Biochemist: The target is ribulose-phosphate 3-epimerase from the TACK group, possibly a single domain of it: MRVKIAASILSADYGHLASEVEAAEEAGADMIHFDVMDGRFVPNITFGHGVVDALRKVCSLPFHVHLMVADPERQVKNFVSAGADVLVFHLEASKKPSSTVRLIKRLGADAGVSLNPSTDLKRARGVLGEIDDLLLMTVRPGSAGQKLIPSVLAKVRDARKAILSCGSGASITVDGGINPETAPLAVEAGASTLVAGSAIFSRGSVKRAMRDLRRSISRINRTW

The starting design is a 63-residue minibinder: MTKKELTKAYAERFADHIRSNPTQEANEAFDREIFAAVDRGEVDYNGFAREFMAYMADVLFAQ

Folding the sequences together gives this model.
Amino acid sequence: MRVKIAASILSADYGHLASEVEAAEEAGADMIHFDVMDGRFVPNITFGHGVVDALRKVCSLPFHVHLMVADPERQVKNFVSAGADVLVFHLEASKKPSSTVRLIKRLGADAGVSLNPSTDLKRARGVLGEIDDLLLMTVRPGSAGQKLIPSVLAKVRDARKAILSCGSGASITVDGGINPETAPLAVEAGASTLVAGSAIFSRGSVKRAMRDLRRSISRINRTW
Amino acid sequence: MTKKELTKAYAERFADHIRSNPTQEANEAFDREIFAAVDRGEVDYNGFAREFMAYMADVLFAQ
């Protein structure tokens, strides 16, 4: 099975998002990833569904939308209507995760849940059979910035076991600290989708960055 | 101990720690210890992660 690379526009040039997304698509990214932050669930504010809608018009790739927002149930319709293909919300932020998953799917998008590094995988047990994607955050605030947190590699492996055990078709996405050195470790642990931001957009050439990232995992894809 | 040897020792300790079914607080404490050792130049992070995954892949939990 081929590992997917989702290009996160969080690290793109916000003055030129359309050309950045087009460059990622041309370079062979599998998805565009949107980190939506509301200043309540996390301290930062990024962008809303208006940006998703605008970029939907210039890119044919699947849109992977990661809601880091309080009360994500309120945002589901807006982001699906804007063109989200996969809508991921934080389990920690939802009062009714199963009904939110079903709402996303009823509206025609794939549904996912995400976990912060400090959140125990057991919290997701009740939704594993219903979701299309499990997103595991591999970075937290206050670390040395870009480095993937080691204990989350074990959580990735445990998540793969749990998904296989319940017969779920969910993918495992990792988000944070992904570059050519860490990508193979995440894939070896069981990740099927890699979200990368600065490794793609902050290296001078999106095409070369994507090539380097893809090469770093090519050997592991053969052993699957 | 060389950096390579210390890296391997940390990976083995971390694998044992994960196998003990630790609390999330204990995971966070060990993660901080690993990053501190990397910042001091004592541990190679990518070498550590590869050795850790090898230990977890894993003869020691064959059931």

How does it sit?

Structural biologist: All structures and binding effects here are computed, and none should be taken as a measurement. Three binder helices meet a patch of target helices and loops. The binder's F14, I34, F35 and F48 surround target P150, and its I18 rests on A154. Binder Q24, D31, Y45 and N46 hydrogen-bond to the target's P117 backbone, S151, L148 backbone and E181, respectively. In helix 3, A49 and M53 lie against target L185 and A189.

Biochemist: What does R50S do, in helix 3?

Structural biologist: Predicted binding is about unchanged, so the parent sequence stays. The arginine only grazes target L185. The serine variant has no reliable pose, leaving its contacts uncertain.

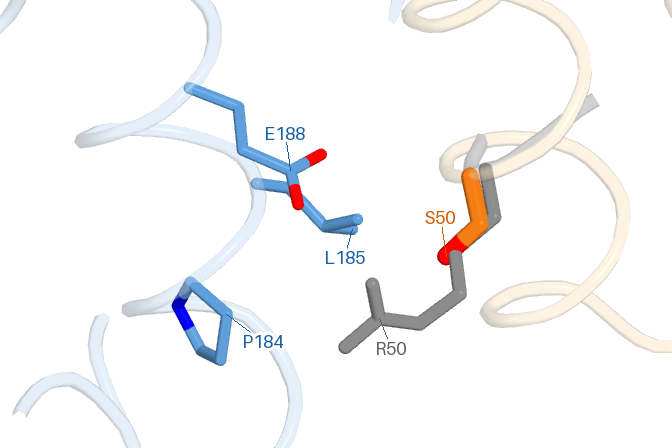
R50S near target P184, L185 and E188, with the old side chain gray, the new one orange and target residues blue. These views use one predicted model apiece and draw its polar contacts as dashes; the text follows the consensus of the predictions, so the two can differ.

Biochemist: And E28T, in helix 2?

Structural biologist: Predicted binding is stronger, and the mutation enters the parent sequence. Glutamate rests against target S118, whereas threonine hardly reaches it, and binder A49 loses its packing on L185. These contacts don't explain the gain.

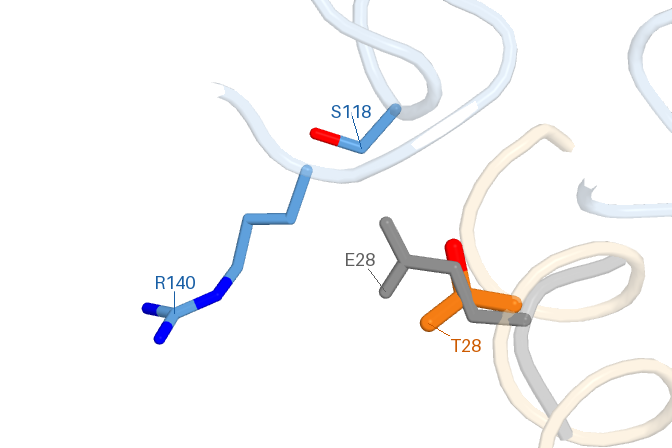
E28T with target S118 and R140.

Biochemist: What about L60D, near the end of helix 3?

Structural biologist: It is predicted to boost binding and is carried forward. Leucine lies against target R157, while aspartate makes no persistent contact at this step. An acid may suit the neighborhood of that positive charge better than a hydrocarbon does.

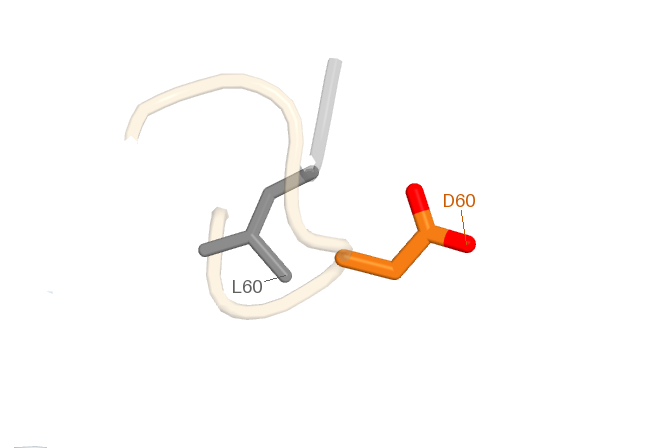
L60D, with the old binder overlaid on the new pose and no target residue near enough to draw.

Biochemist: How does M53H fare, in the same helix?

Structural biologist: The modelled interface deteriorates, so methionine stays. It spans the target's nonpolar L153, L185 and A189. Histidine instead hydrogen-bonds to R157 and leans on E188, which apparently doesn't repay leaving that hydrophobic patch.

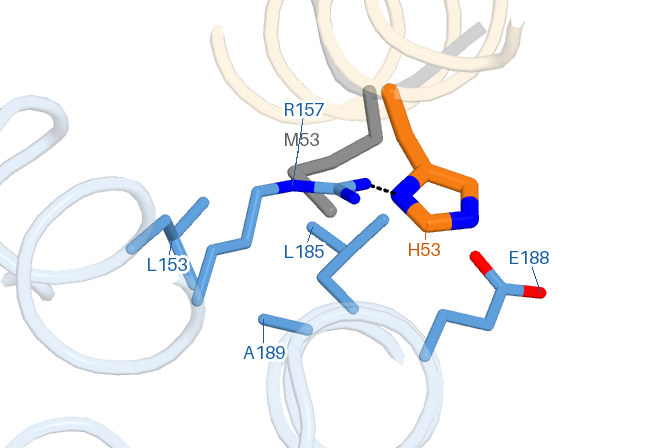
M53H among target L153, R157, L185, E188 and A189.

Biochemist: And A49L, one turn earlier?

Structural biologist: Predicted binding is much stronger, and leucine joins the parent sequence. Alanine merely brushes target L185, but leucine reaches both L185 and P150, and binder R50 now settles against L185 too. The larger side chain probably fills a hydrophobic gap that a methyl group leaves open.

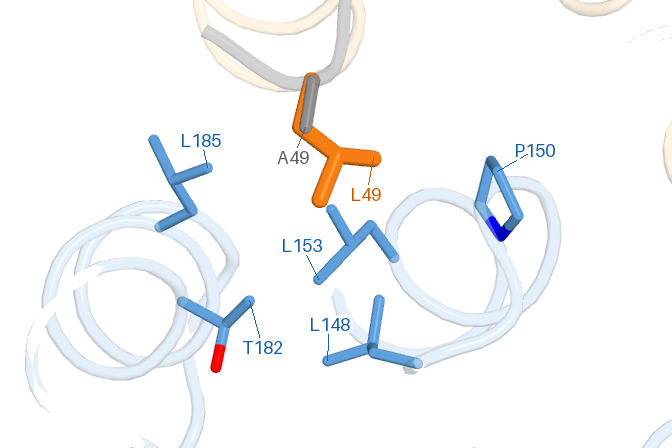
A49L among target L148, P150, L153, T182 and L185.

Biochemist: What happens with its isomer, L49I?

Structural biologist: This step is predicted to diminish binding, and leucine is retained. Isoleucine keeps target L185 but misses P150, and the pose shifts. Binder Q24, F52 and M53 find new contacts with T119, L153 and P184, respectively, but R50 leaves L185 and M53 leaves L153 and A189. Branching nearer the backbone seems to fit this space less well.

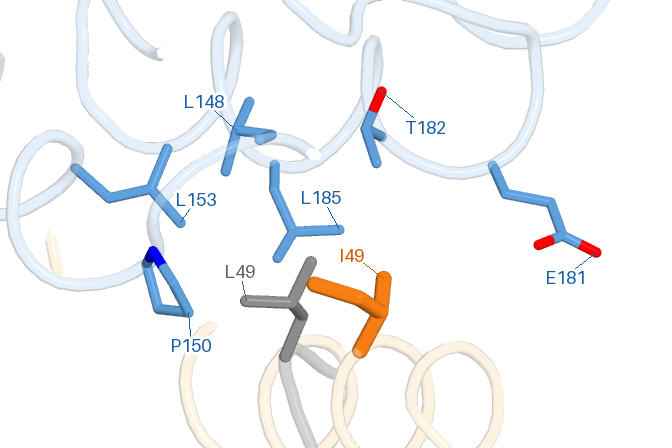
L49I with target P150, L153 and L185 among its neighbors.

Biochemist: What does I34V do, in helix 2?

Structural biologist: The modelled interface holds level, and the parent sequence is unchanged. Isoleucine only skims target P150 and valine has no lasting contact, so there is probably little to lose.

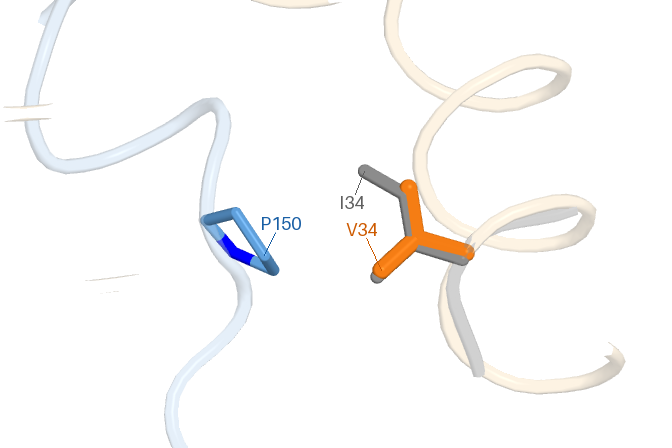
I34V beside target P150.

Biochemist: How about Y45E, in helix 3?

Structural biologist: Predicted binding is weaker, so tyrosine remains. Both side chains lie against target K147, and glutamate adds a salt bridge to it, but tyrosine's hydrogen bond to the L148 backbone disappears. The ion pair may be worth less than that bond and the aromatic ring.

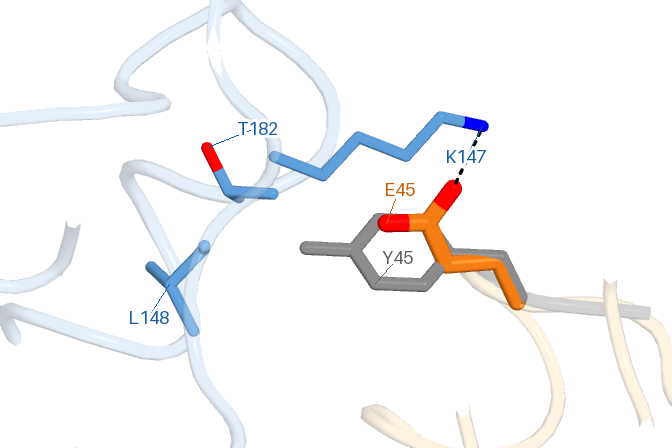
Y45E with target K147, L148 and T182.

Biochemist: And N27K, in helix 2?

Structural biologist: It makes little difference to predicted binding and isn't kept. Asparagine sits against target S151, which lysine scarcely touches, and binder Q24 loses contact with D120. Neither contact appears decisive.

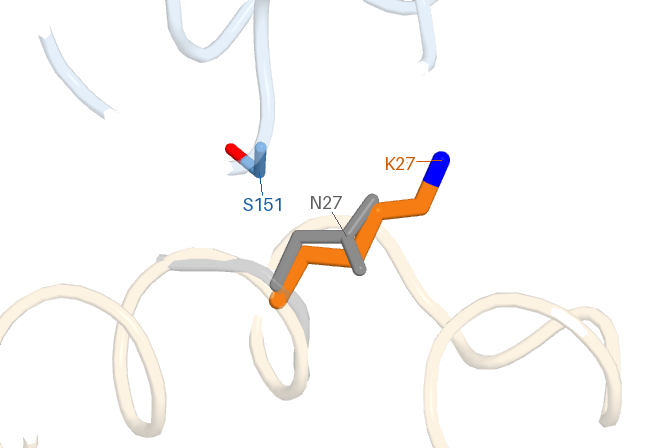
N27K beside target S151.

Biochemist: What comes of I18L, in helix 1?

Structural biologist: The modelled interface deteriorates, and isoleucine stays. Either residue touches target A154, but with leucine the binder repositions. Its F52 gains L153 and L185 and its M53 gains P184, while L49 loses P150, R50 loses L185 and M53 loses L153. The cost plausibly comes from disturbing the fit of helix 3.

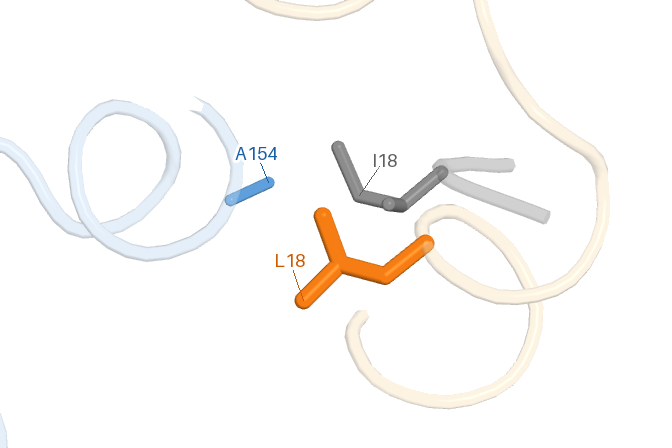
I18L beside target A154.

Biochemist: What about A57I, in helix 3?

Structural biologist: Predicted binding barely moves, so the parent sequence stands. Alanine has no consistent partner, whereas isoleucine reaches target E188, as binder M53 now does. Nonpolar contact with a charged residue may simply offer little.

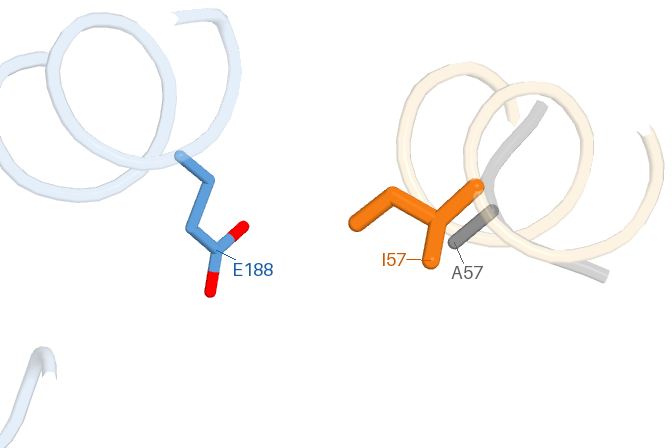
A57I beside target E188.

Biochemist: And F48L, in that helix too?

Structural biologist: The modelled interface is about as good as before, and phenylalanine is retained. Leucine gives up the ring's contact with target P150, while binder I34 closes on that proline and M53 picks up E188. Those adjustments may compensate.

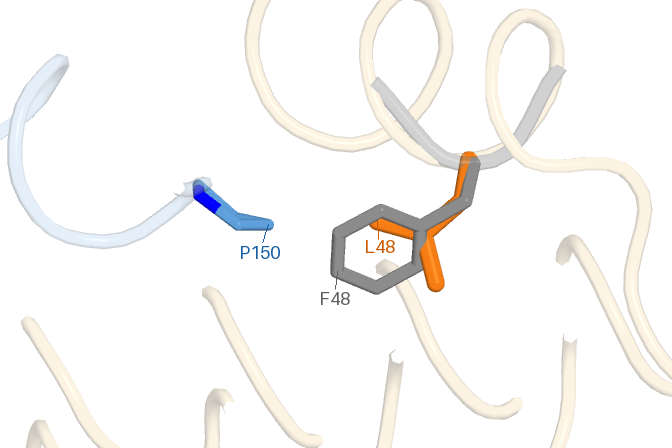
F48L beside target P150.

Biochemist: How does F14M do, in helix 1?

Structural biologist: Predicted binding stays much the same, and the mutation isn't adopted. Methionine covers target P150 and S151 as phenylalanine does, suggesting that nonpolar bulk is enough here.

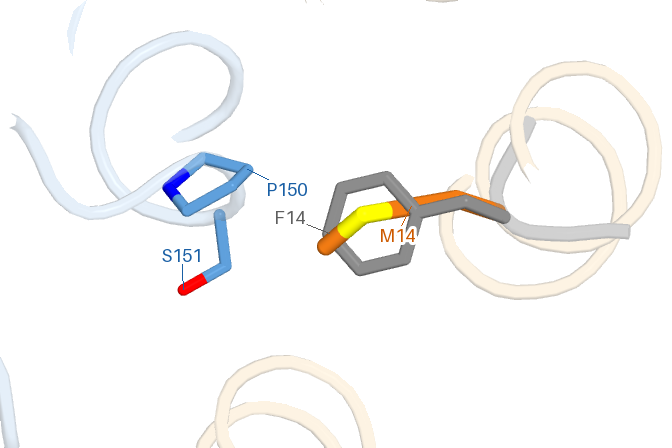
F14M with target P150 and S151.

Biochemist: Returning to helix 2, what does I34K do?

Structural biologist: Predicted binding is far weaker, so isoleucine remains. Lysine lies more closely against target P150, but binder R50 loses L185 and M56 loses R157. Since valine is tolerated, the likely trouble is a long, charged side chain in the nonpolar cluster around the proline.

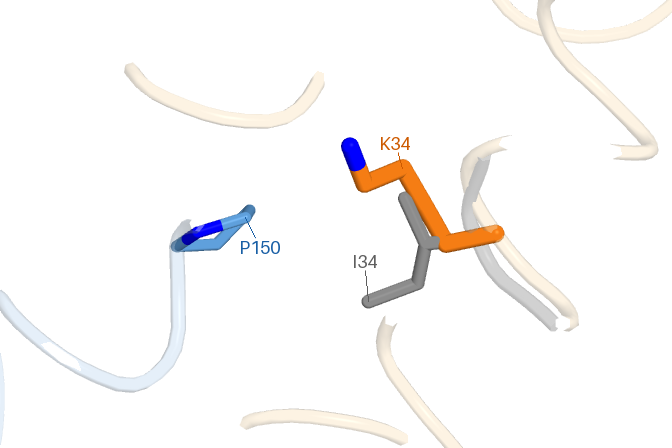
I34K beside target P150.

Biochemist: And M56L, in helix 3?

Structural biologist: There is no clear change in predicted binding, and methionine stays. Both residues rest against target R157. The leucine variant adds a hydrogen bond from its backbone to that arginine, without evident benefit.

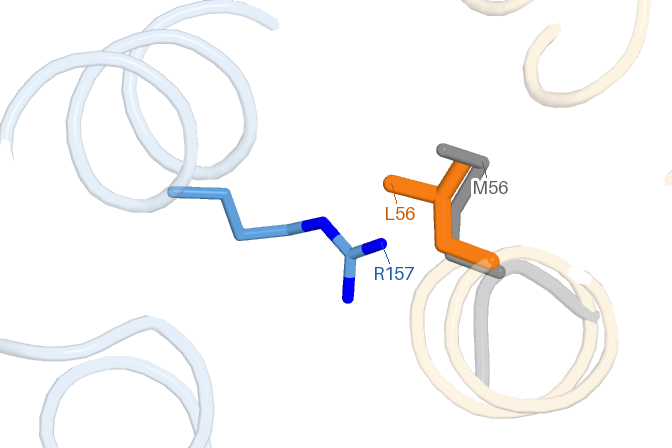
M56L beside target R157.

Biochemist: Which design comes out best overall?

Structural biologist: The one carrying E28T/A49L/L60D: MTKKELTKAYAERFADHIRSNPTQEANTAFDREIFAAVDRGEVDYNGFLREFMAYMADVDFAQ

Its predicted binding is much stronger than the starting design's, and its interface is modelled with confidence. In this complex, binder D60 forms a salt bridge with target R157, and binder R50 forms one with E181.

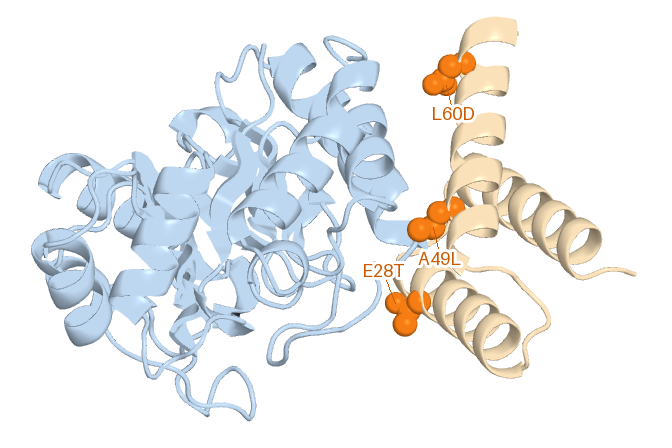
The whole final complex, with the target pale blue, the binder pale orange and side chains that differ from the start as orange spheres.

Biochemist: So what does this target want from a binder?

Structural biologist: The predictions favor well-fitted hydrophobic cover over its P150, L153, L185 and A189. On the binder, that means leucine at 49 rather than alanine or isoleucine, and methionine at 53 rather than histidine. They also favor isoleucine at 18 against target A154, tyrosine at 45 for the L148 backbone, threonine at 28, and aspartate at 60 near R157. Binder D31 on S151 and F35 on K147, I149 and P150 persist in the final model, though no step tests them.

Binder positions 14, 34, 48 and 56 each tolerate another nonpolar residue. The predictions argue against lysine at 34, against trading the fit at 45 or 53 for a new polar bond, and against isomer swaps at 18 or 49 that shift the pose.